# Side-chain swaps in a nanobody against a UPF0122 protein

The target was UPF0122 protein E6H92_05780 from a Chloroflexota bacterium.

Target sequence: MLNSAGVRQRRIRLLDLYGSLLTEHQRRIVHLAWEEDWSYGEIAERESVSRTAIYDLVRRTALSLDLYERKLRLERQRRSRARSIDAVQRRLLGLERQLTALSRAIAETT

Starting nanobody, numbered sequentially along the chain: QVQLQESGGGLVQPGGSLRLSCAASGTQSEEYRHGWYRQAPGKERELVASIIMGKYPIYAESVEGRFTISRDNVKNTLYLQMNSLKPEDTAMYYCRDVLEKSWGQGTQVTVSS

A model of the two together, with the target as the first chain:
Amino acid sequence: MLNSAGVRQRRIRLLDLYGSLLTEHQRRIVHLAWEEDWSYGEIAERESVSRTAIYDLVRRTALSLDLYERKLRLERQRRSRARSIDAVQRRLLGLERQLTALSRAIAETT
Amino acid sequence: QVQLQESGGGLVQPGGSLRLSCAASGTQSEEYRHGWYRQAPGKERELVASIIMGKYPIYAESVEGRFTISRDNVKNTLYLQMNSLKPEDTAMYYCRDVLEKSWGQGTQVTVSS
Repeated sequence: MLNSAGVRQRRIRLLDLYGSLLTEHQRRIVHLAWEEDWSYGEIAERESVSRTAIYDLVRRTALSLDLYERKLRLERQRRSRARSIDAVQRRLLGLERQLTALSRAIAETT
Repeated sequence: QVQLQESGGGLVQPGGSLRLSCAASGTQSEEYRHGWYRQAPGKERELVASIIMGKYPIYAESVEGRFTISRDNVKNTLYLQMNSLKPEDTAMYYCRDVLEKSWGQGTQVTVSS
């Protein structure tokens, strides 16, 4: 179960993956809501519509993004690749520490 | 953690131009996004410009047609080209990373004759 910060980050990642499938209006509204952290009231004022209209659009857009991910699985693949990169980075840091230790040992014997 | 460093502010005359830069360090560009905000004395911070998905710029109505946001993904740097500056554009300009909700320290832009 994702907390509110995890839900927000997941929505942003899905917007990255599938945002081109949304209308310009949908992209703008969920960008303001999810990335810029505008309240629905603030967005409604900017767009000259009701807060309820914003709520409905955001909810429907989130459902569409979830559907796209269910069918295409790109967010899952991206996270799997990121975990692989993280593992490689940790190994590189380990090697860097080993090289530093070797360099120090060499300096002490010379 | 992303670290943001704004630069490029200054004093200019009305009609002048400035280019703001926001350098980000730490992570891949696809995971960190930046927008430009500004805060004039006595006012709340307001969104000036941002780029949705790195492709679709969005602007405050007051700056549309005059300001251009762009991003250099190789340098991990966000730019704001400000043309036809007006006294009303005087503010502290901030870069914001929307994923970590972090802010830079700001760069002052002052437009006066």

All structures and changes in binding described here were predicted by computation, and none was measured.

## Step 1: I51N and V98K

After I51N and V98K, the binder likely bound tighter than the starting design. In CDR3, Val98 had rested against the target's Glu35 and made a backbone hydrogen bond to its Arg8. Lys98 kept both contacts and added a salt bridge to target Glu36, although binder Arg96 lost its own bridge to that residue. In CDR2, Ile51 had made no lasting contact, and Asn51 only grazed target His31.

A positive side chain plausibly suited this acidic patch, but the swaps came together, so neither could take the credit. Both were carried into the parent, the best design so far, on which each new step was built and judged.

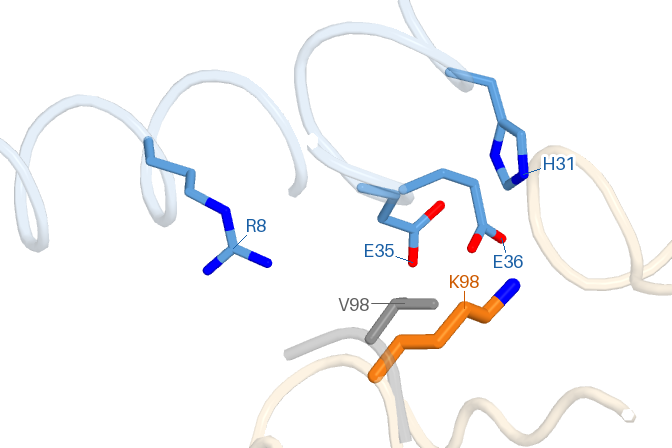
V98K near target Arg8, His31, Glu35 and Glu36, with the old side chain gray, the new one orange and the target's residues blue. Only one of the repeated predictions is pictured each time, with dashes for its possible hydrogen bonds; the text counts only contacts that most of the models share.

## Step 2: R33E and L99I

The variant with R33E and L99I was predicted to bind far more loosely than the parent. Binder Arg33, in CDR1, had formed salt bridges with target Asp16 and Glu35, while Leu99 in CDR3 had leaned on target Ile12. The variant could not be placed reliably, so its contacts were unknown. Putting a carboxylate between two others probably turned attraction into repulsion, though the change in branching at 99 may also have mattered. Neither swap was kept.

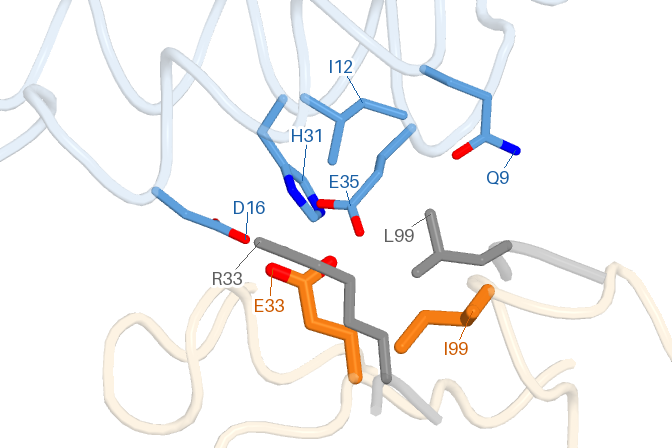
R33E and L99I laid onto the parent's pose, with target Gln9, Ile12, Asp16, His31 and Glu35.

## Step 3: E30K and Y59R

Judged against the parent, E30K with Y59R greatly diminished predicted binding. Glu30 in CDR1 had held no stable contact, and Tyr59 in CDR2 had hydrogen-bonded through its backbone to target Arg46. No trustworthy complex emerged. An arginine at 59 might have been repelled by Arg46, but the old contacts did little to explain so large a loss. The parent stayed.

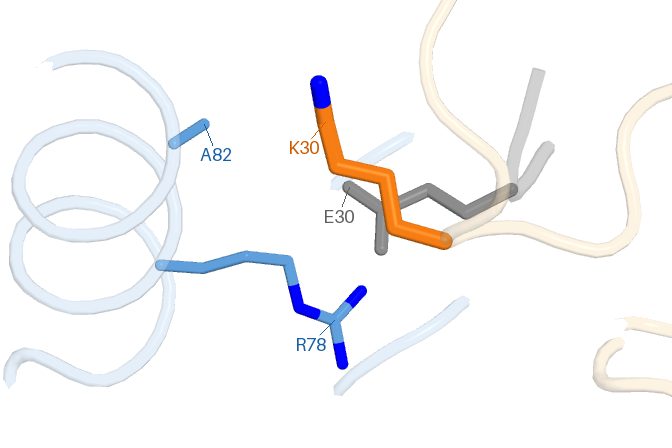
E30K, shown with target Arg78 and Ala82.

## Step 4: N51G and L99P

What N51G and L99P did to modelled binding was reduce it sharply. Binder Asn51 had only brushed target His31, and Leu99 had covered target Ile12. The variant's position on the target was uncertain. Both swaps alter the backbone: glycine frees it, whereas proline restricts it and removes an amide hydrogen. Either could have distorted a binding loop, and both were discarded.

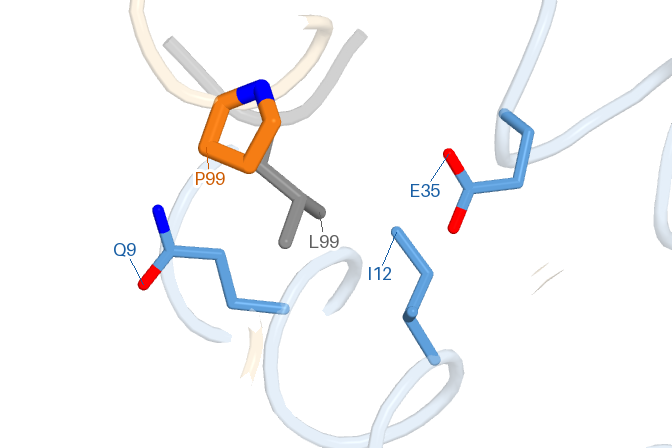
L99P, shown with target Gln9, Ile12 and Glu35.

## Step 5: Y59H

With Y59H swapped in, the design ended up a weaker binder in the prediction. The backbone hydrogen bond from binder position 59 to target Arg46 was lost, leaving His59 in only glancing contact. Binder Lys101 settled against target Arg8, an unpromising pairing of like charges.

This single swap showed that a side chain can matter even when the contact runs through the backbone. The larger tyrosine ring may have held the strand in place for that bond. Tyr59 was retained.

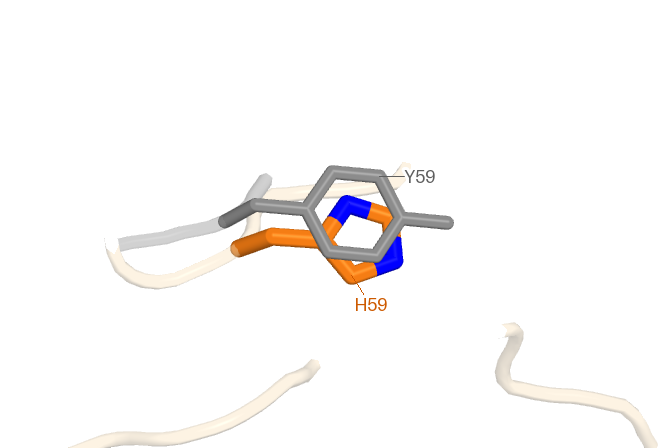
Y59H, with no target residue close enough to be drawn.

## Step 6: I52H and Y56E

Per the model, I52H and Y56E probably lowered affinity a great deal. Both positions lie in CDR2. Ile52 had nestled against Arg27, Arg28 and His31 on a target helix, and Tyr56 had lain against Arg27. No dependable binding mode was found.

Arginine has a charged tip but also a hydrocarbon stem, which offers a surface for nonpolar groups. The polar replacements may have fitted that surface poorly, even though glutamate could in principle pair with the charge. Both were dropped.

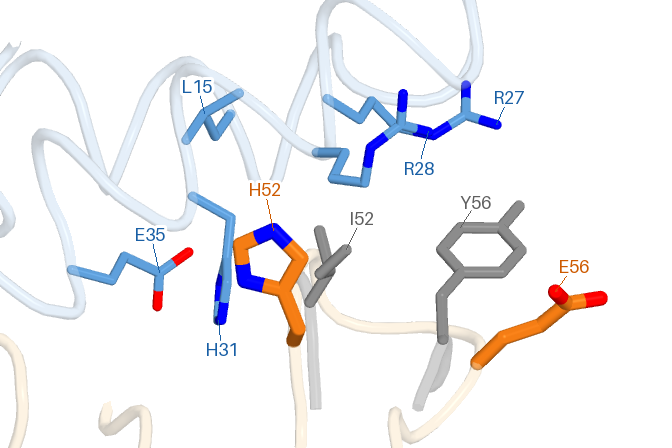
I52H and Y56E, shown with target Leu15, Arg27, Arg28, His31 and Glu35.

## Step 7: N51G and Y59L

After N51G and Y59L, the binder likely bound much more loosely, and it had no credible placement. The parent's contacts at these positions were a light touch on target His31 and the backbone bond to target Arg46. Glycine at 51 and removal of Tyr59 had each appeared in earlier losses, so either or both might have unsettled CDR2. The parent was unchanged.

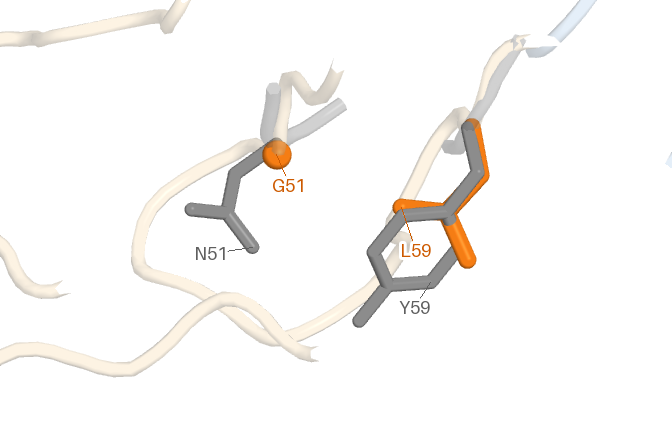
Y59L and N51G laid onto the parent's pose, with no target residue near enough to draw.

## Step 8: L99V and K101N

The variant carrying L99V and K101N came out as likely tighter than the parent. At binder position 99, packing against target Ile12 gave way to a backbone hydrogen bond with target Gln9. Lys101 had bridged to target Asp37 but also sat near the positive Arg8, whereas Asn101 made no persistent contact. Elsewhere, binder Arg96 now lay near Arg8, and Tyr56 eased away from target Arg27.

The shorter valine may have let CDR3 approach Gln9, and the lysine's salt bridge may have been offset by repulsion. Their contributions could not be separated, and both swaps entered the parent.

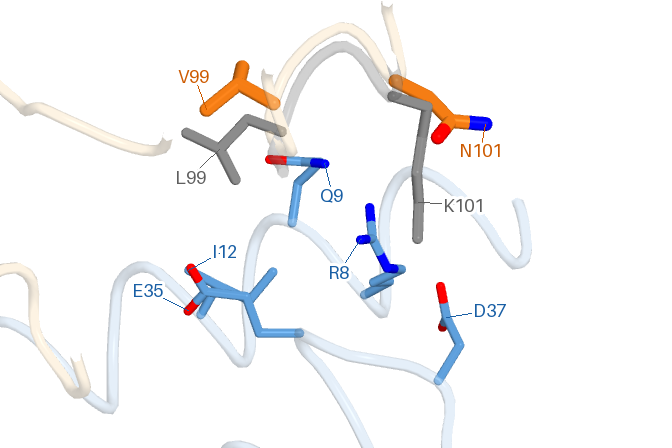
L99V and K101N, shown with target Arg8, Gln9, Ile12, Glu35 and Asp37.

## Step 9: I52L and K98R

Relative to the new parent, I52L with K98R gave severely diminished predicted binding. Binder Ile52 had fitted against target Arg27, Arg28 and His31, and Lys98 by now bridged to both Glu35 and Glu36 of the target. The variant could not be positioned with confidence. These swaps preserved hydrophobicity and charge, so shape was a plausible cause: leucine branches farther from the backbone, and arginine has a broader tip. Neither was adopted.

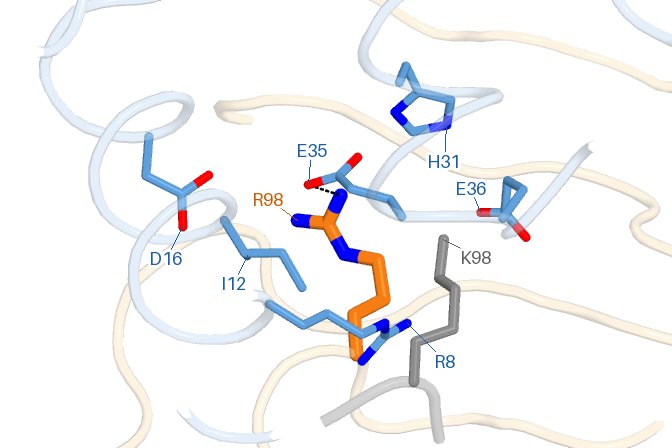
K98R, shown with target Arg8, Ile12, Asp16, His31, Glu35 and Glu36.

## Step 10: R33G and S50D

The computed effect of R33G and S50D was a steep fall in binding, with no reliable complex. Glycine removed the side chain that bridged to target Asp16 and Glu35. In CDR2, binder Ser50 had hydrogen-bonded to target Glu36, and aspartate would bring a like charge to that spot. Both swaps presumably worsened the match to the acidic surface, and both were set aside.

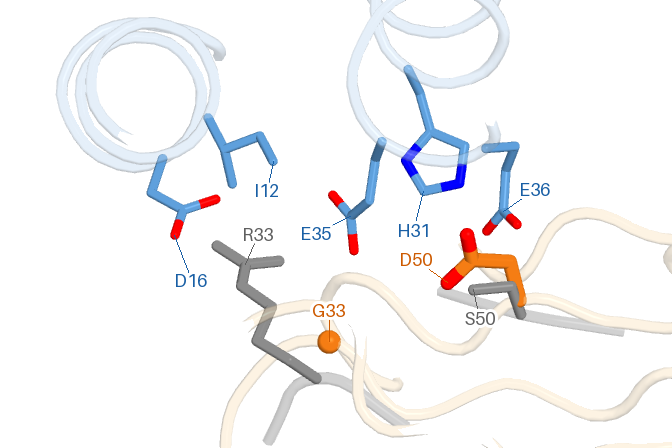
R33G and S50D laid onto the parent's pose, with target Ile12, Asp16, His31, Glu35 and Glu36.

## Step 11: Y59V and K98Y

Swapping in Y59V and K98Y left a far weaker binder, according to the model. The nanobody took up a different pose. Val59 lacked the bond to target Arg46, while Tyr98 abandoned target Arg8, Glu35 and Glu36 and lay against Leu72 instead. The ring may have been too bulky for the original site, or losing Tyr59 may have loosened it. The parent stood.

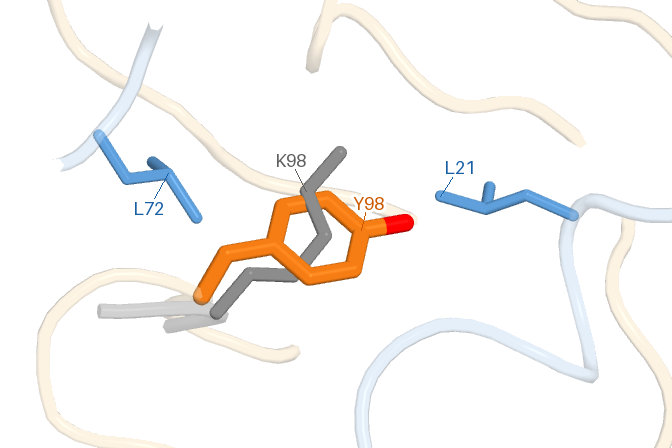
K98Y with the old binder laid onto the new pose, beside target Leu21 and Leu72.

## Step 12: Y56D and V99T

Per the model, Y56D and V99T probably lowered affinity. Binder Thr99 kept the backbone bond to target Gln9, while Asp56 lost the faint contact that tyrosine had made with target Arg27. Binder Arg33 gained packing against target Ile12, but Met53 and Ile58 lost theirs against target Asp16 and Arg28, respectively. A looser CDR2 might explain the decline, although a cost from the polar threonine could not be excluded. Neither swap was kept.

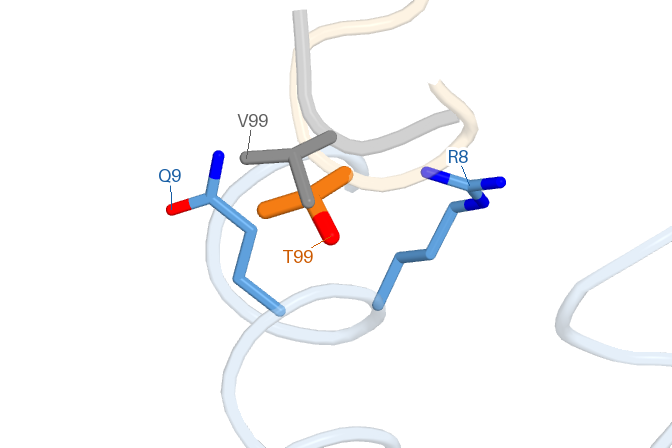
V99T, shown with target Arg8 and Gln9.

## Step 13: N51S and K98T

After N51S and K98T, the binder likely bound about as before. Ser51 skimmed target His31 and Glu35, just as asparagine had. Thr98 gave up both salt bridges but hydrogen-bonded to Glu35, keeping its packing there and the backbone bond to target Arg8. Framework Tyr37 of the binder lost its packing on target Glu36. A positive charge at 98 thus appeared dispensable, but without a gain the parent remained.

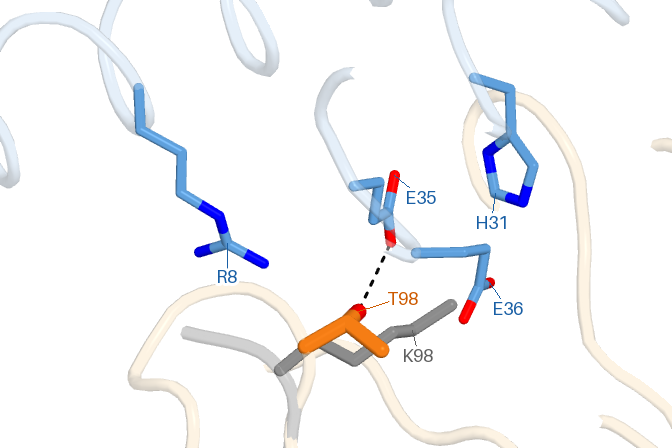
K98T, shown with target Arg8, His31, Glu35 and Glu36.

## Step 14: N51I and I52N

The pair N51I and I52N was rated as likely much looser than the parent, and no convincing pose was found. Position 51 had only marginal contact, and the starting design had accommodated isoleucine there. Suspicion therefore fell on position 52, where a polar amide replaced the hydrocarbon lying against target Arg27, Arg28 and His31. That swap was not tested alone, and both were rejected.

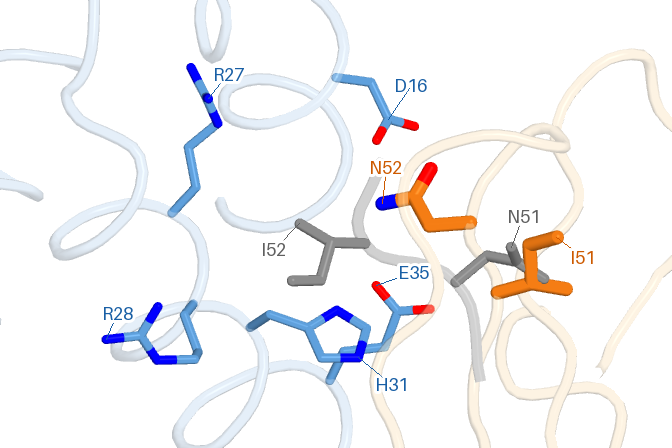
I52N and N51I laid onto the parent's pose, with target Asp16, Arg27, Arg28, His31 and Glu35.

## Step 15: K98S

Judged against the parent, K98S improved predicted binding. Ser98 traded the salt bridges for a hydrogen bond to target Glu35, while still packing there and bonding through its backbone to target Arg8. Binder Ser50 regained a hydrogen bond to target His31, and Arg96 bonded to the backbone of Glu35, though Tyr37 lost its packing on target Glu36.

As the only swap, K98S earned the credit and joined the parent. A small hydroxyl side chain may have satisfied Glu35 while leaving its neighbours room. Threonine had made the same direct contacts in step 13 without a gain, perhaps because of its extra methyl group or the accompanying N51S.

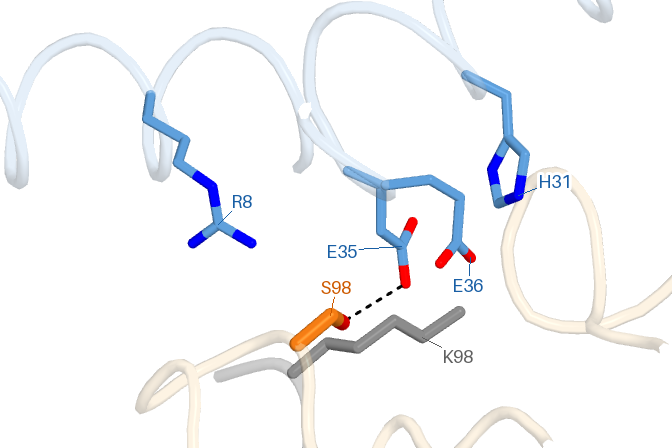
K98S, shown with target Arg8, His31, Glu35 and Glu36.

## Step 16: S50A and I52L

What S50A and I52L did to predicted binding was reduce it drastically, leaving the placement uncertain. Alanine lacked the hydroxyl with which binder Ser50 had bonded to target His31 and Glu36. Leucine again changed the shape presented to target Arg27, Arg28 and His31. Either could have been responsible, and neither was carried forward.

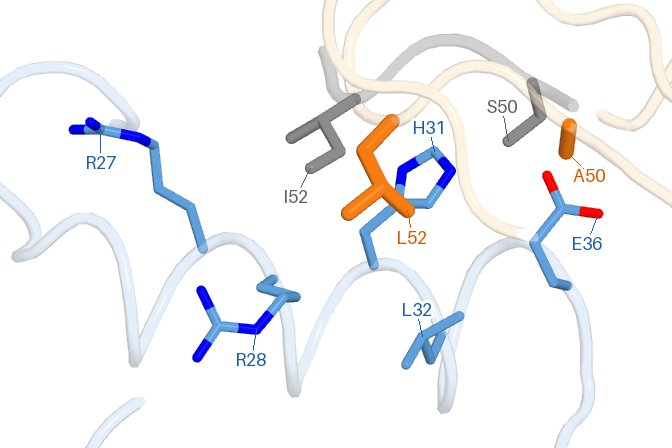
I52L and S50A, shown with target Arg27, Arg28, His31, Leu32 and Glu36.

## The resulting design

The best design came from step 15 and differed from the start by I51N, V98S, L99V and K101N. It was predicted to bind far better than the start, through a confidently modelled interface.

Final sequence: QVQLQESGGGLVQPGGSLRLSCAASGTQSEEYRHGWYRQAPGKERELVASNIMGKYPIYAESVEGRFTISRDNVKNTLYLQMNSLKPEDTAMYYCRDSVENSWGQGTQVTVSS

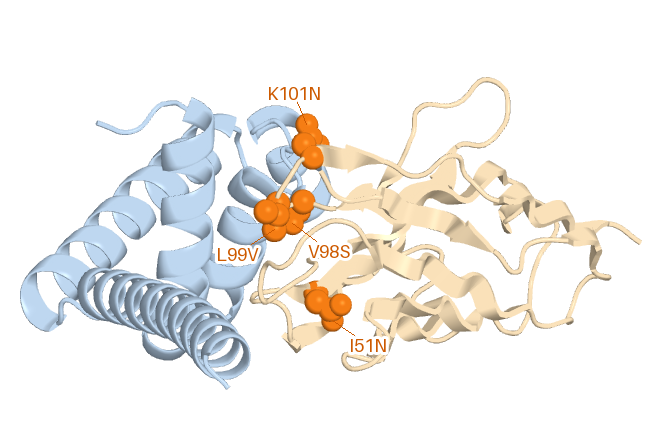
The whole final complex, with the target pale blue, the binder pale orange and the side chains that differ from the start as orange spheres.

## What this target wants from a binder

At the target's acidic patch, the predictions favored binder Arg33 bridging to Asp16 and Glu35, and binder Arg96 bridging to Glu36 and Asp37. Binder hydroxyls completed this network, with Tyr37 bonding to Glu36, Ser50 to His31 and Glu36, and Ser98 to Glu35. At 98, small and polar did better than long and charged. Binder Val99, with its backbone bond to target Gln9, was favored together with a neutral Asn101.

On the neighbouring surface, the predictions favored nonpolar packing by binder Ile52 against target Arg27, Arg28 and His31, and tyrosine at 59 for the backbone bond to target Arg46. Binder Leu47, Met53 and Ile58 added packing against target Trp38, Leu15 and Leu32, respectively, although they were never varied.

The predictions disfavored replacing the binder's Arg33, Ser50, Ile52 or Tyr59, and likewise acids at 56, glycine at 51, arginine or tyrosine at 98, and isoleucine, proline or threonine at 99. Of these warnings, only the one for Tyr59 rested on a single swap, and the others remained inferences from pairs.